# Substitutions in a minibinder against non-homologous end-joining factor 1

The binder covered a surface of non-homologous end-joining factor 1 from Astacidea formed by the N-terminal helix, a later helix and neighbouring strands. Exposed hydrophobic side chains lay there among charged ones. All structures and binding effects described here came from computation, not experiment.

Target sequence: MASLKIWRAIEESPWGALPSMGPQWMIKSCTNNQGYLAMVTDGCGLWGEKRNAKYILEQAEVWSPCLESGSKEISDLALAELTKPSVKAVWTDNRESVTLSISSELHGFSYRWEFELKRLSDELFNHHWVTPMLVQVQQLASRVNQLTTEVEHKRRQLDELLPDNKSPASKAPKPPRIKTT

Starting binder, 66 residues: PKFDSPDDIRAYARNTLGLSESDASTAIELFKEFASDDGDQNADPLAGAKDPDEMAEFFEDFARRR

In silico complex, binder last:
């Protein structure tokens, strides 16, 4: 049940920019006390990595031995660094895998992490990216139409209160006349 | 529910939960990722699930969220 929570949570997580891989690349992720889950997309495919607390702690001893942190803290630190331009991406296996390498410092101690993201099925790509984006586009289009109608309705209400849209000064007898015969 | 093979799981998703073929395929792929051991996958989680009630709960949760 606890690992089900991270999978439910990532469905609610927003996509964010992944500048190190380019402007079309997006990332979303979740962490809890039992691990992390990260997914990236270029709009054409989905790559992901799931790691549990045991793996995270074991790899932290290899990559960042000076850190004495819980697995969630280590995961949060590593995932936060993914938004930085210093992340290096290496593709392997004919785009079936991408390794995102992070090197940074925390309080003077070097911090290193590698994410190995594997190509996920087209079913998961549709579930996490395509279908939610289509639903969101339809919802946004509906909201735009609703707001446009509200603005037009309020404009008509203002016109009914001020039919010629004049200030009191515009009722002064003065504007030049446009009548000609 | 009894899940003696991967086909039993798909039949449950399709026939009991009423999921479409594509939704059933999505749920199965999600379950494979969810149930895989992090860093060590020695058994097919669909074929080797020891807790059919947990598996059924996963698919029921997926169907409810659709």
């Amino acid at each position: 049940m606890a690992s089900l929570k991270i999978w439910r949570a990532i469905e609610e997580s927003p996509w964010g920019a992944l500048p190190s891989m380019g402007p079309q690349w997006m990332i979303k992720s979740c962490t809890n006390n039992q691990g992390y889950l990260a997914m990236v997309t270029d709009g054409c495919g989905l790559w992901g990595e799931k790691r549990n607390a045991k793996y995270i702690l074991e790899q932290a001893e290899v990559w960042s031995p000076c850190l004495e942190s819980g697995s969630k803290e280590i995961s949060d630190l590593a995932l936060a660094e993914l938004t930085k331009p210093s992340v290096k991406a290496v593709w392997t296996d004919n785009r079936e895998s991408v390794t995102l390498s992070i090197s940074s410092e925390l309080h003077g101690f070097s911090y290193r992490w590698e994410f190995e993201l594997k190509r996920l099925s087209d079913e998961l790509f549709n579930h996490h990216w395509v279908t939610p984006m289509l639903v969101q586009v339809q919802q946004l289009a509906s909201r735009v139409n609703q707001l446009t109608t509200e603005v037009e309705h309020k404009r008509r209400q203002l016109d009914e209160l001020l039919p010629d849209n004049k200030s009191p000064a515009s009722k002064a007898p003065k504007p030049p006349r446009i009548k000609t015969t | 529910p009894k899940f003696d093979s991967p086909d039993d799981i798909r039949a449950y998703a399709r026939n009991t939960l009423g999921l479409s073929e594509s939704d059933a395929s999505t749920a199965i792929e999600l379950f494979k990722e969810f149930a895989s051991d992090d860093g060590d996958q020695n058994a097919d989680p669909l074929a080797g699930a020891k807790d059919p009630d947990e598996m059924a709960e996963f698919f029921e949760d997926f169907a409810r969220r659709r």

Helix 2 of the binder initially lay against target W7, L124 and H127. The following loop passed target K50 and R51, and helix 3 met target M1, L4, R8 and E11. Each mutant was made from and compared with the baseline, the best design up to that point. Every substitution was in the binder.

## D38→N and R65→A

Loop residue D38 rested against target R51. In helix 3, R65 formed a salt bridge with target E11 and lay against the similarly charged R8. The mutant was predicted to bind worse and was discarded. It could not be placed reliably on the target, so any cost of removing these charges remained conjectural.

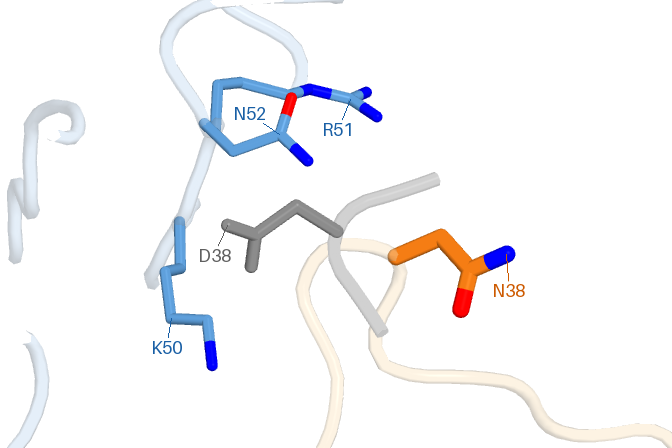
D38→N overlaid on the baseline pose near target K50, R51 and N52, with the old side chain gray, the new one orange and target residues blue. Only one of the repeated predictions is pictured each time, with dashes for its possible hydrogen bonds; the text counts only contacts that most of the models share.

## S25→D and E33→F

In helix 2, S25 grazed target E123, while E33 contacted target W7 and L124 and made a backbone hydrogen bond to target K50. These substitutions were predicted to boost binding and entered the baseline.

F33 nestled against target L37, M39, K50, L120 and L124, and binder F34 gained target I10 while leaving S3 and L4. An aromatic ring plausibly suited this largely nonpolar patch better than a carboxylate, which is costly to bury. D25 brought like charge near target E123, making F33 the likelier contributor, although neither was tested alone.

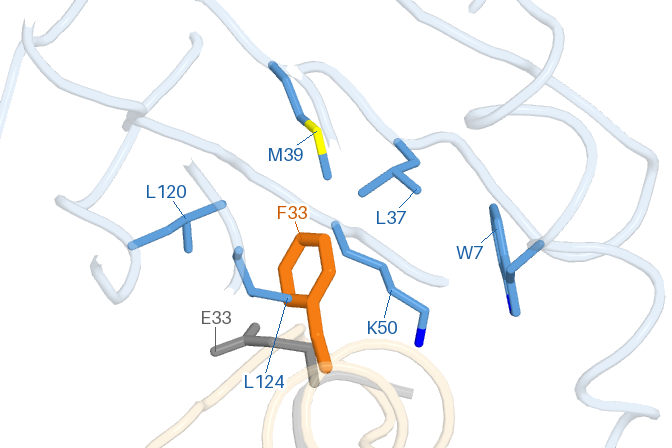
E33→F among target W7, L37, M39, K50, L120 and L124.

## A13→L and Q41→I

A13, in helix 1, had no persistent target contact. Loop residue Q41 touched target L120 and L124 and hydrogen-bonded to the backbone of target S121. The pair was predicted to be beneficial and was carried forward. L13 stayed off the interface, and I41 only brushed target R119, L120, S121 and L124, so the contacts did not explain the gain.

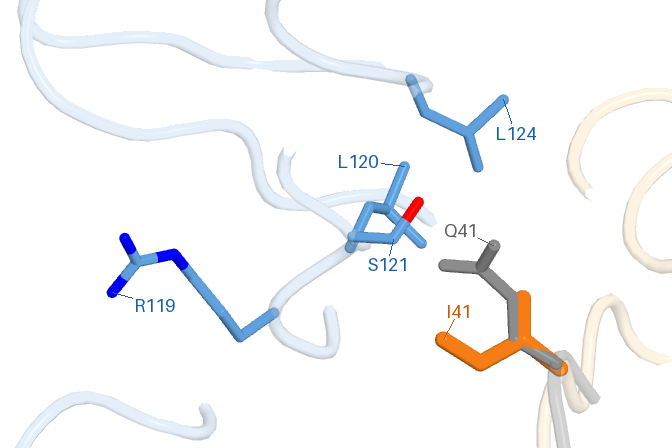
Q41→I beside target R119, L120, S121 and L124.

## D37→E and D61→M

D37, in the loop, skimmed target K50, R51 and N52, and D61, in helix 3, formed a salt bridge with target R8. Predicted binding was greatly diminished, and the baseline stood. E37 remained peripheral, while M61 and binder F58 and F62 settled against target W7. These new nonpolar contacts may have been poor compensation for the salt bridge and for contacts lost along helix 2.

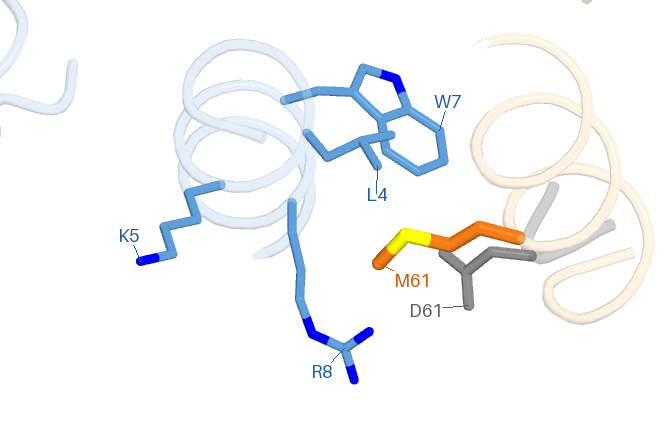
D61→M near target L4, K5, W7 and R8.

## D37→W and R66→Q

D37 lay at the edge of target K50, R51 and N52, and the terminal R66 just reached target H127. This mutant was predicted to bind much worse and was dropped. W37 contacted target G35, K50, R51 and N52, Q66 had no lasting contact, and binder R65 lost a salt bridge to target E12. Since glutamate at 37 had also accompanied a decline, the loop may have depended on aspartate's particular geometry as well as its charge.

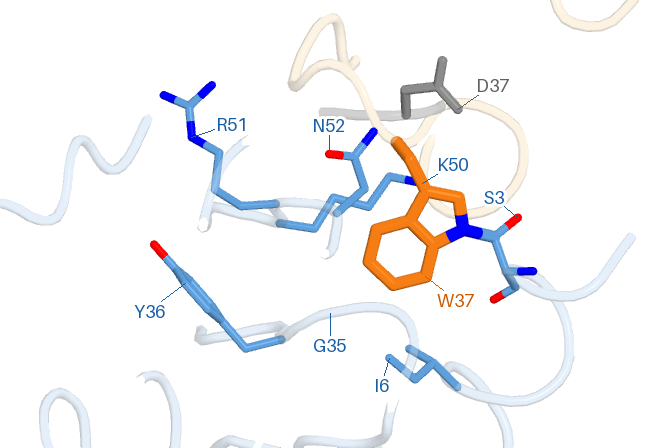
D37→W near target G35, K50, R51 and N52.

## F34→I and G39→D

F34, in helix 2, contacted target W7, R8, I10 and L37 and made a backbone hydrogen bond to target K50, which loop residue G39 grazed. The substitutions were predicted to be strongly deleterious and were not kept.

I34 retained only target W7 and L37, and the hydrogen bond disappeared, suggesting that the shorter, branched side chain fitted the site poorly. D39 formed a salt bridge with target K54 but approached the acidic target E58. Losing glycine may also have restricted the loop.

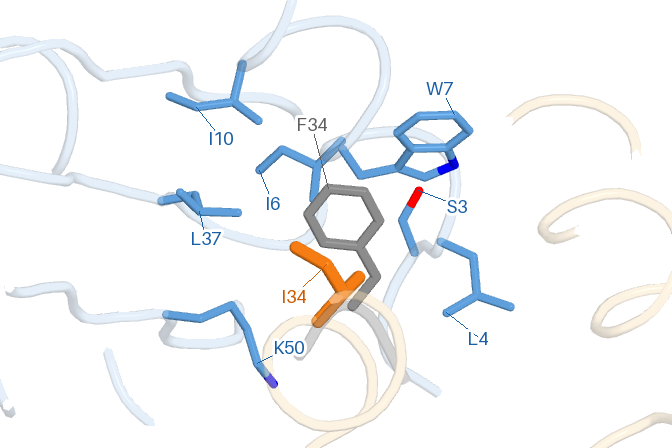
F34→I near target L4, W7, I10, L37 and K50.

## D37→W and E54→L

D37 lightly touched target K50, R51 and N52, whereas E54, in helix 3, had no consistent contact. The mutant was predicted to bind far worse, leaving the baseline unchanged. W37 leaned on the same target residues, L54 grazed target S3, and binder F34 shifted from target I10 toward S3 and L4. A second decline with W37 implicated that substitution without isolating it.

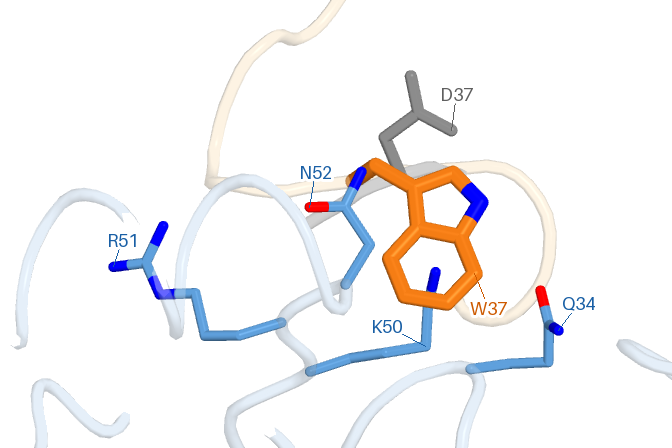
D37→W beside target Q34, K50, R51 and N52.

## E29→A and G48→I

E29, in helix 2, hydrogen-bonded to target S121 and contacted target L124 and the similarly charged E123. Loop residue G48 made no sustained contact. This mutant was predicted to bind better and became the baseline.

A29 touched only target L124, and binder I41 settled against target S121. Relief of repulsion from target E123, together with alanine's preference for helices, may have outweighed the lost hydrogen bond. I48 stayed away from the target, so any contribution from it was probably indirect.

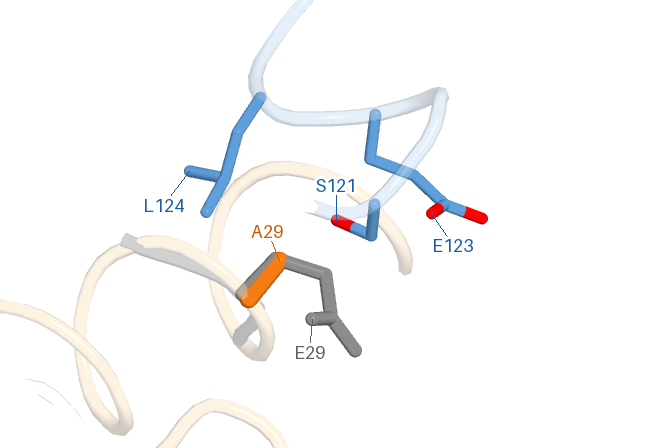
E29→A beside target S121, E123 and L124.

## I41→A and F58→Q

I41 rested on target L120 and S121, and F58, in helix 3, on target L4. The changes were predicted to diminish binding sharply and were rejected. No dependable binding geometry emerged. Shrinking one hydrophobic side chain and making the other polar plausibly weakened both edges of the interface, or the binder's own fold.

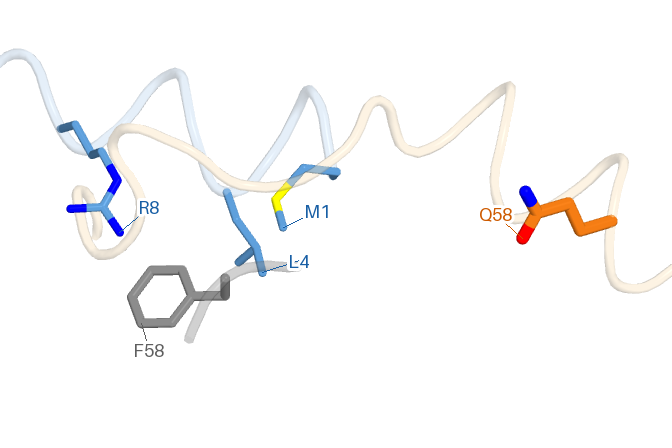
F58→Q overlaid on the baseline pose near target M1, L4 and R8.

## D25→T and F31→L

In helix 2, D25 lay against the similarly charged target E123, and F31 contacted target L4. The pair was predicted to be deleterious and was set aside. T25 and L31 kept the same partners and the charge conflict vanished, so the contacts offered no clear explanation. Threonine's weaker helix preference or leucine's smaller volume may have mattered.

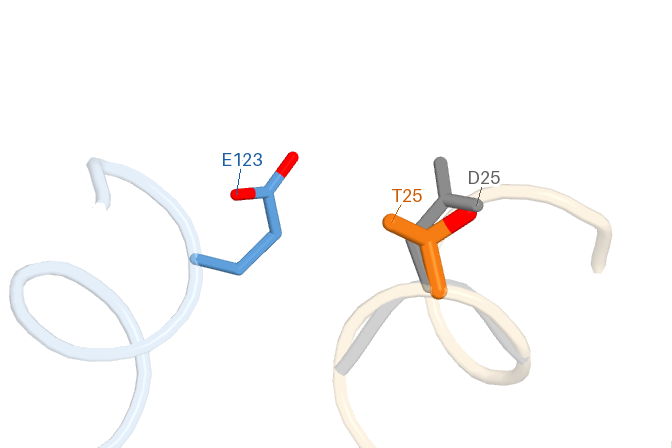
D25→T beside target E123.

## F31→R and F34→Y

F31 touched target L4, while F34 lay among target W7, R8, I10 and L37. Binding was predicted to be much worse, and neither substitution was retained. R31 had no stable target partner. Y34 kept most of the original contacts and added a hydrogen bond to target H128, but binder A29, I41 and E54 each lost a contact. A charge at 31 probably suited target L4 poorly, and the added hydroxyl may have displaced helix 2.

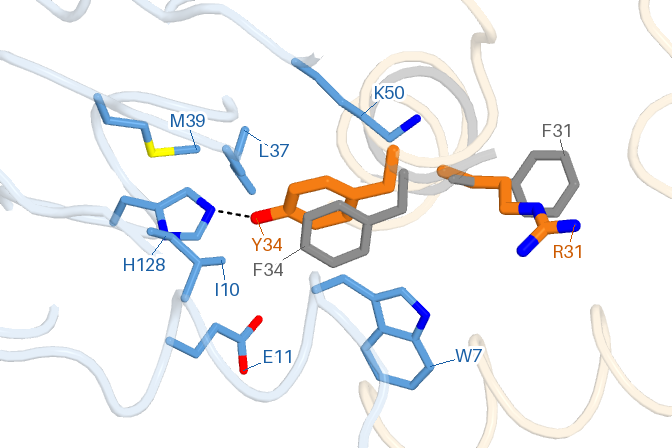
F34→Y and F31→R, with target W7, I10, L37, K50 and H128.

## E54→K and F62→Y

In this baseline, helix 3 placed E54 against target L4 and F62 marginally against target H127. The mutant was predicted to bind worse and was discarded. K54 lost its hold on the target, and Y62 only brushed target R8 and H127. The lost contact with target L4 may have contributed, though the effects were not separated.

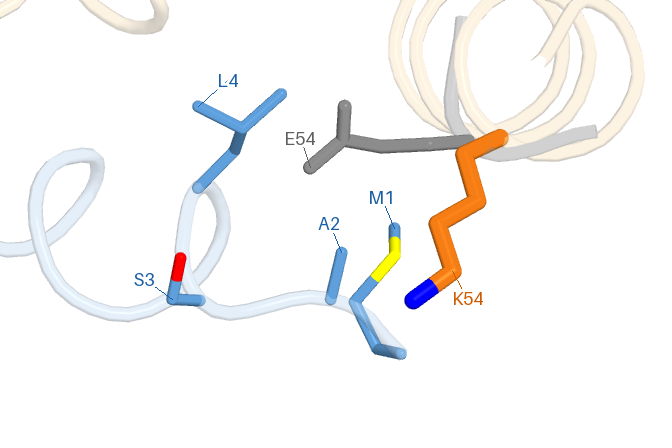
E54→K near target M1, A2, S3 and L4.

## D38→T and R65→L

D38 grazed target K50 and R51, and R65 lay against target R8 despite their shared charge. These substitutions were predicted to diminish binding, so the baseline stood. T38 kept the faint contacts, and L65 scarcely reached target R8. As with D38→N and R65→A, removing an acid near basic target residues may have been costly, as may shortening residue 65.

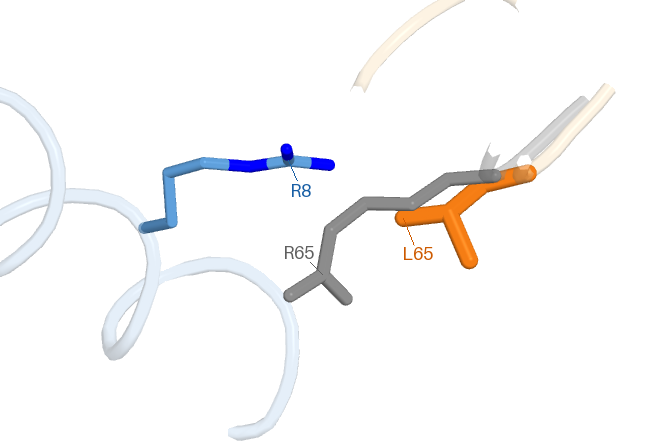
R65→L beside target R8.

## F33→R and E57→R

F33 occupied the patch formed by target L37, M39, K50, L120 and L124, and E57, in helix 3, touched target M1. The combination was predicted to be severely deleterious and was dropped. Its placement on the target was uncertain. Arginine at 33 would have put positive charge among nonpolar residues and beside target K50, a plausible cause.

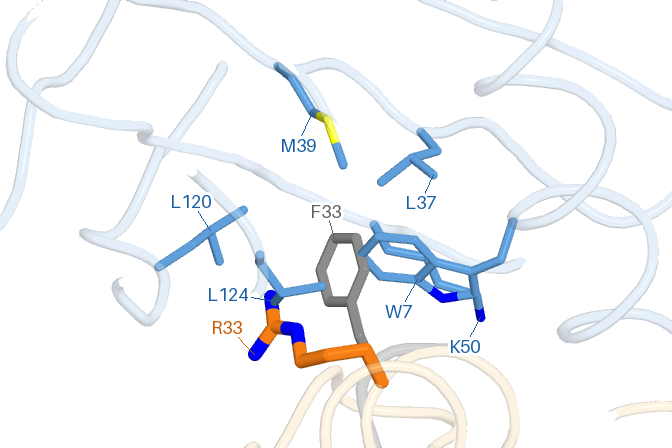
F33→R with target W7, L37, M39, K50, L120 and L124.

## D38→S and E57→P

D38 sat at the margin of target K50 and R51, and E57 contacted target M1. This mutant was predicted to bind far worse and was not kept. S38 grazed only target K50, and P57 no longer engaged the target. Proline lacks a backbone amide hydrogen and may have disturbed helix 3, compounding the loss of both acidic side chains.

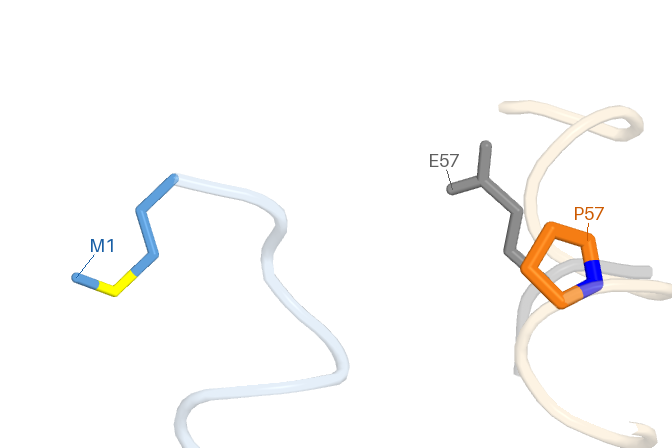
E57→P near target M1.

## L30→T and F34→S

In helix 2, L30 contacted target L124 and H127, and F34 contacted target W7, R8, I10 and L37. Predicted binding fell steeply, and the baseline was retained. T30 and S34 touched only target W7, and the backbone hydrogen bond from 34 to target K50 was lost. Small polar side chains probably left the hydrophobic centre of the interface underfilled.

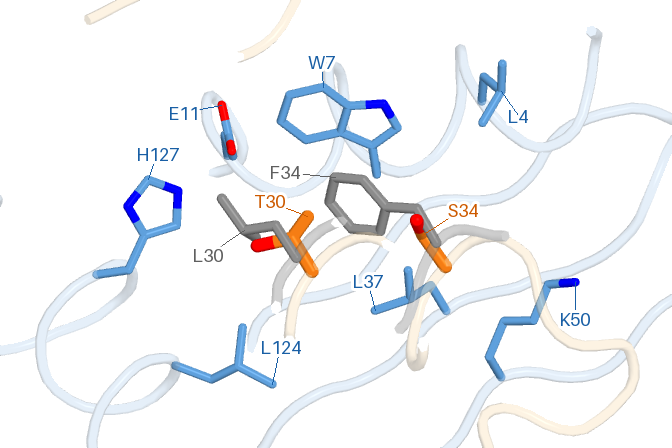
F34→S and L30→T, with target W7, L37, K50, L124 and H127.

## F33→V and I41→V

F33 spanned target L37, M39, K50, L120 and L124, with I41 nearby on target L120 and S121. The smaller pair was predicted to bind much worse and was rejected. Modelling yielded no trustworthy arrangement of the complex. Both replacements were nonpolar, suggesting that size and shape mattered as well as hydrophobicity.

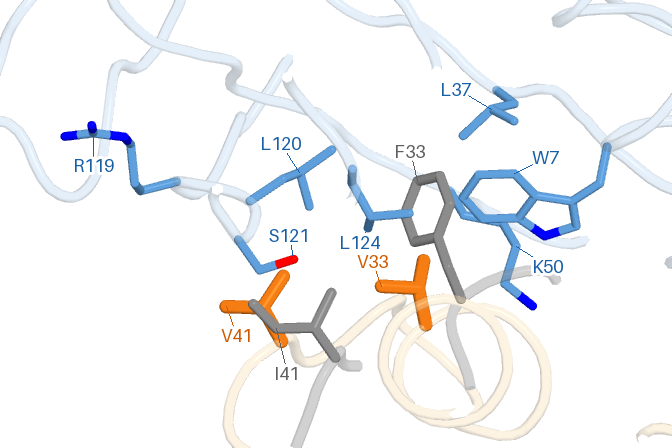
F33→V and I41→V, with target W7, L37, K50, L120, S121 and L124.

## A29→F and D37→Y

A29 rested on target L124, and D37 skimmed target K50, R51 and N52. The substitutions were predicted to be strongly deleterious and were discarded. The bound orientation was unresolved. A ring at 29 may have crowded the interface, but every other replacement of D37 had also accompanied a large decline.

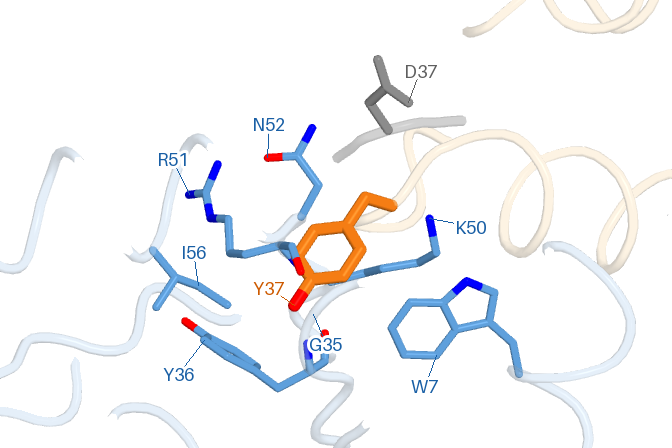
D37→Y overlaid on the baseline pose near target G35, K50, R51 and N52.

## The resulting complex

The overall best design carried A13→L, S25→D, E29→A, E33→F, Q41→I and G48→I. It was predicted to bind far better than the starting binder, and its interface was modelled with confidence.

Final binder: PKFDSPDDIRAYLRNTLGLSESDADTAIALFKFFASDDGDINADPLAIAKDPDEMAEFFEDFARRR

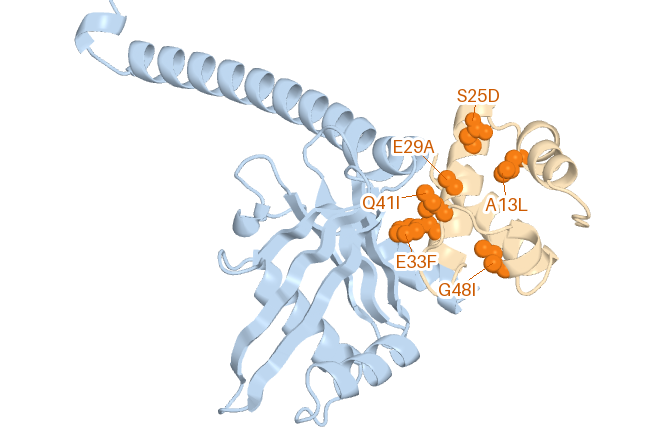
The final complex, with the target pale blue, the binder pale orange and side chains differing from the start as orange spheres.

## What the predictions favored

Because substitutions came in pairs, preferences at single positions remained inferences. The predictions favored a hydrophobic centre on binder helix 2, with phenylalanine at 33 against target L37, M39, L120 and L124, and phenylalanine at 34 against target W7, I10 and L37. Around these, they favored binder L30 on target L124 and H127, F31 and F58 on target L4, I41 on target L120, and a small, uncharged residue at 29.

At the polar rim, they favored keeping binder D61 paired with target R8, the long R65 beside it, aspartates at 37 and 38 near target K50 and R51, and glutamates at 54 and 57 near the target's N-terminus. Backbone hydrogen bonds from binder 34 and 36 to target K50 completed the interface. The predictions argued against shrinking or charging the central hydrophobic residues, placing proline in helix 3, and adding aromatic bulk at 37, even where it created new contacts.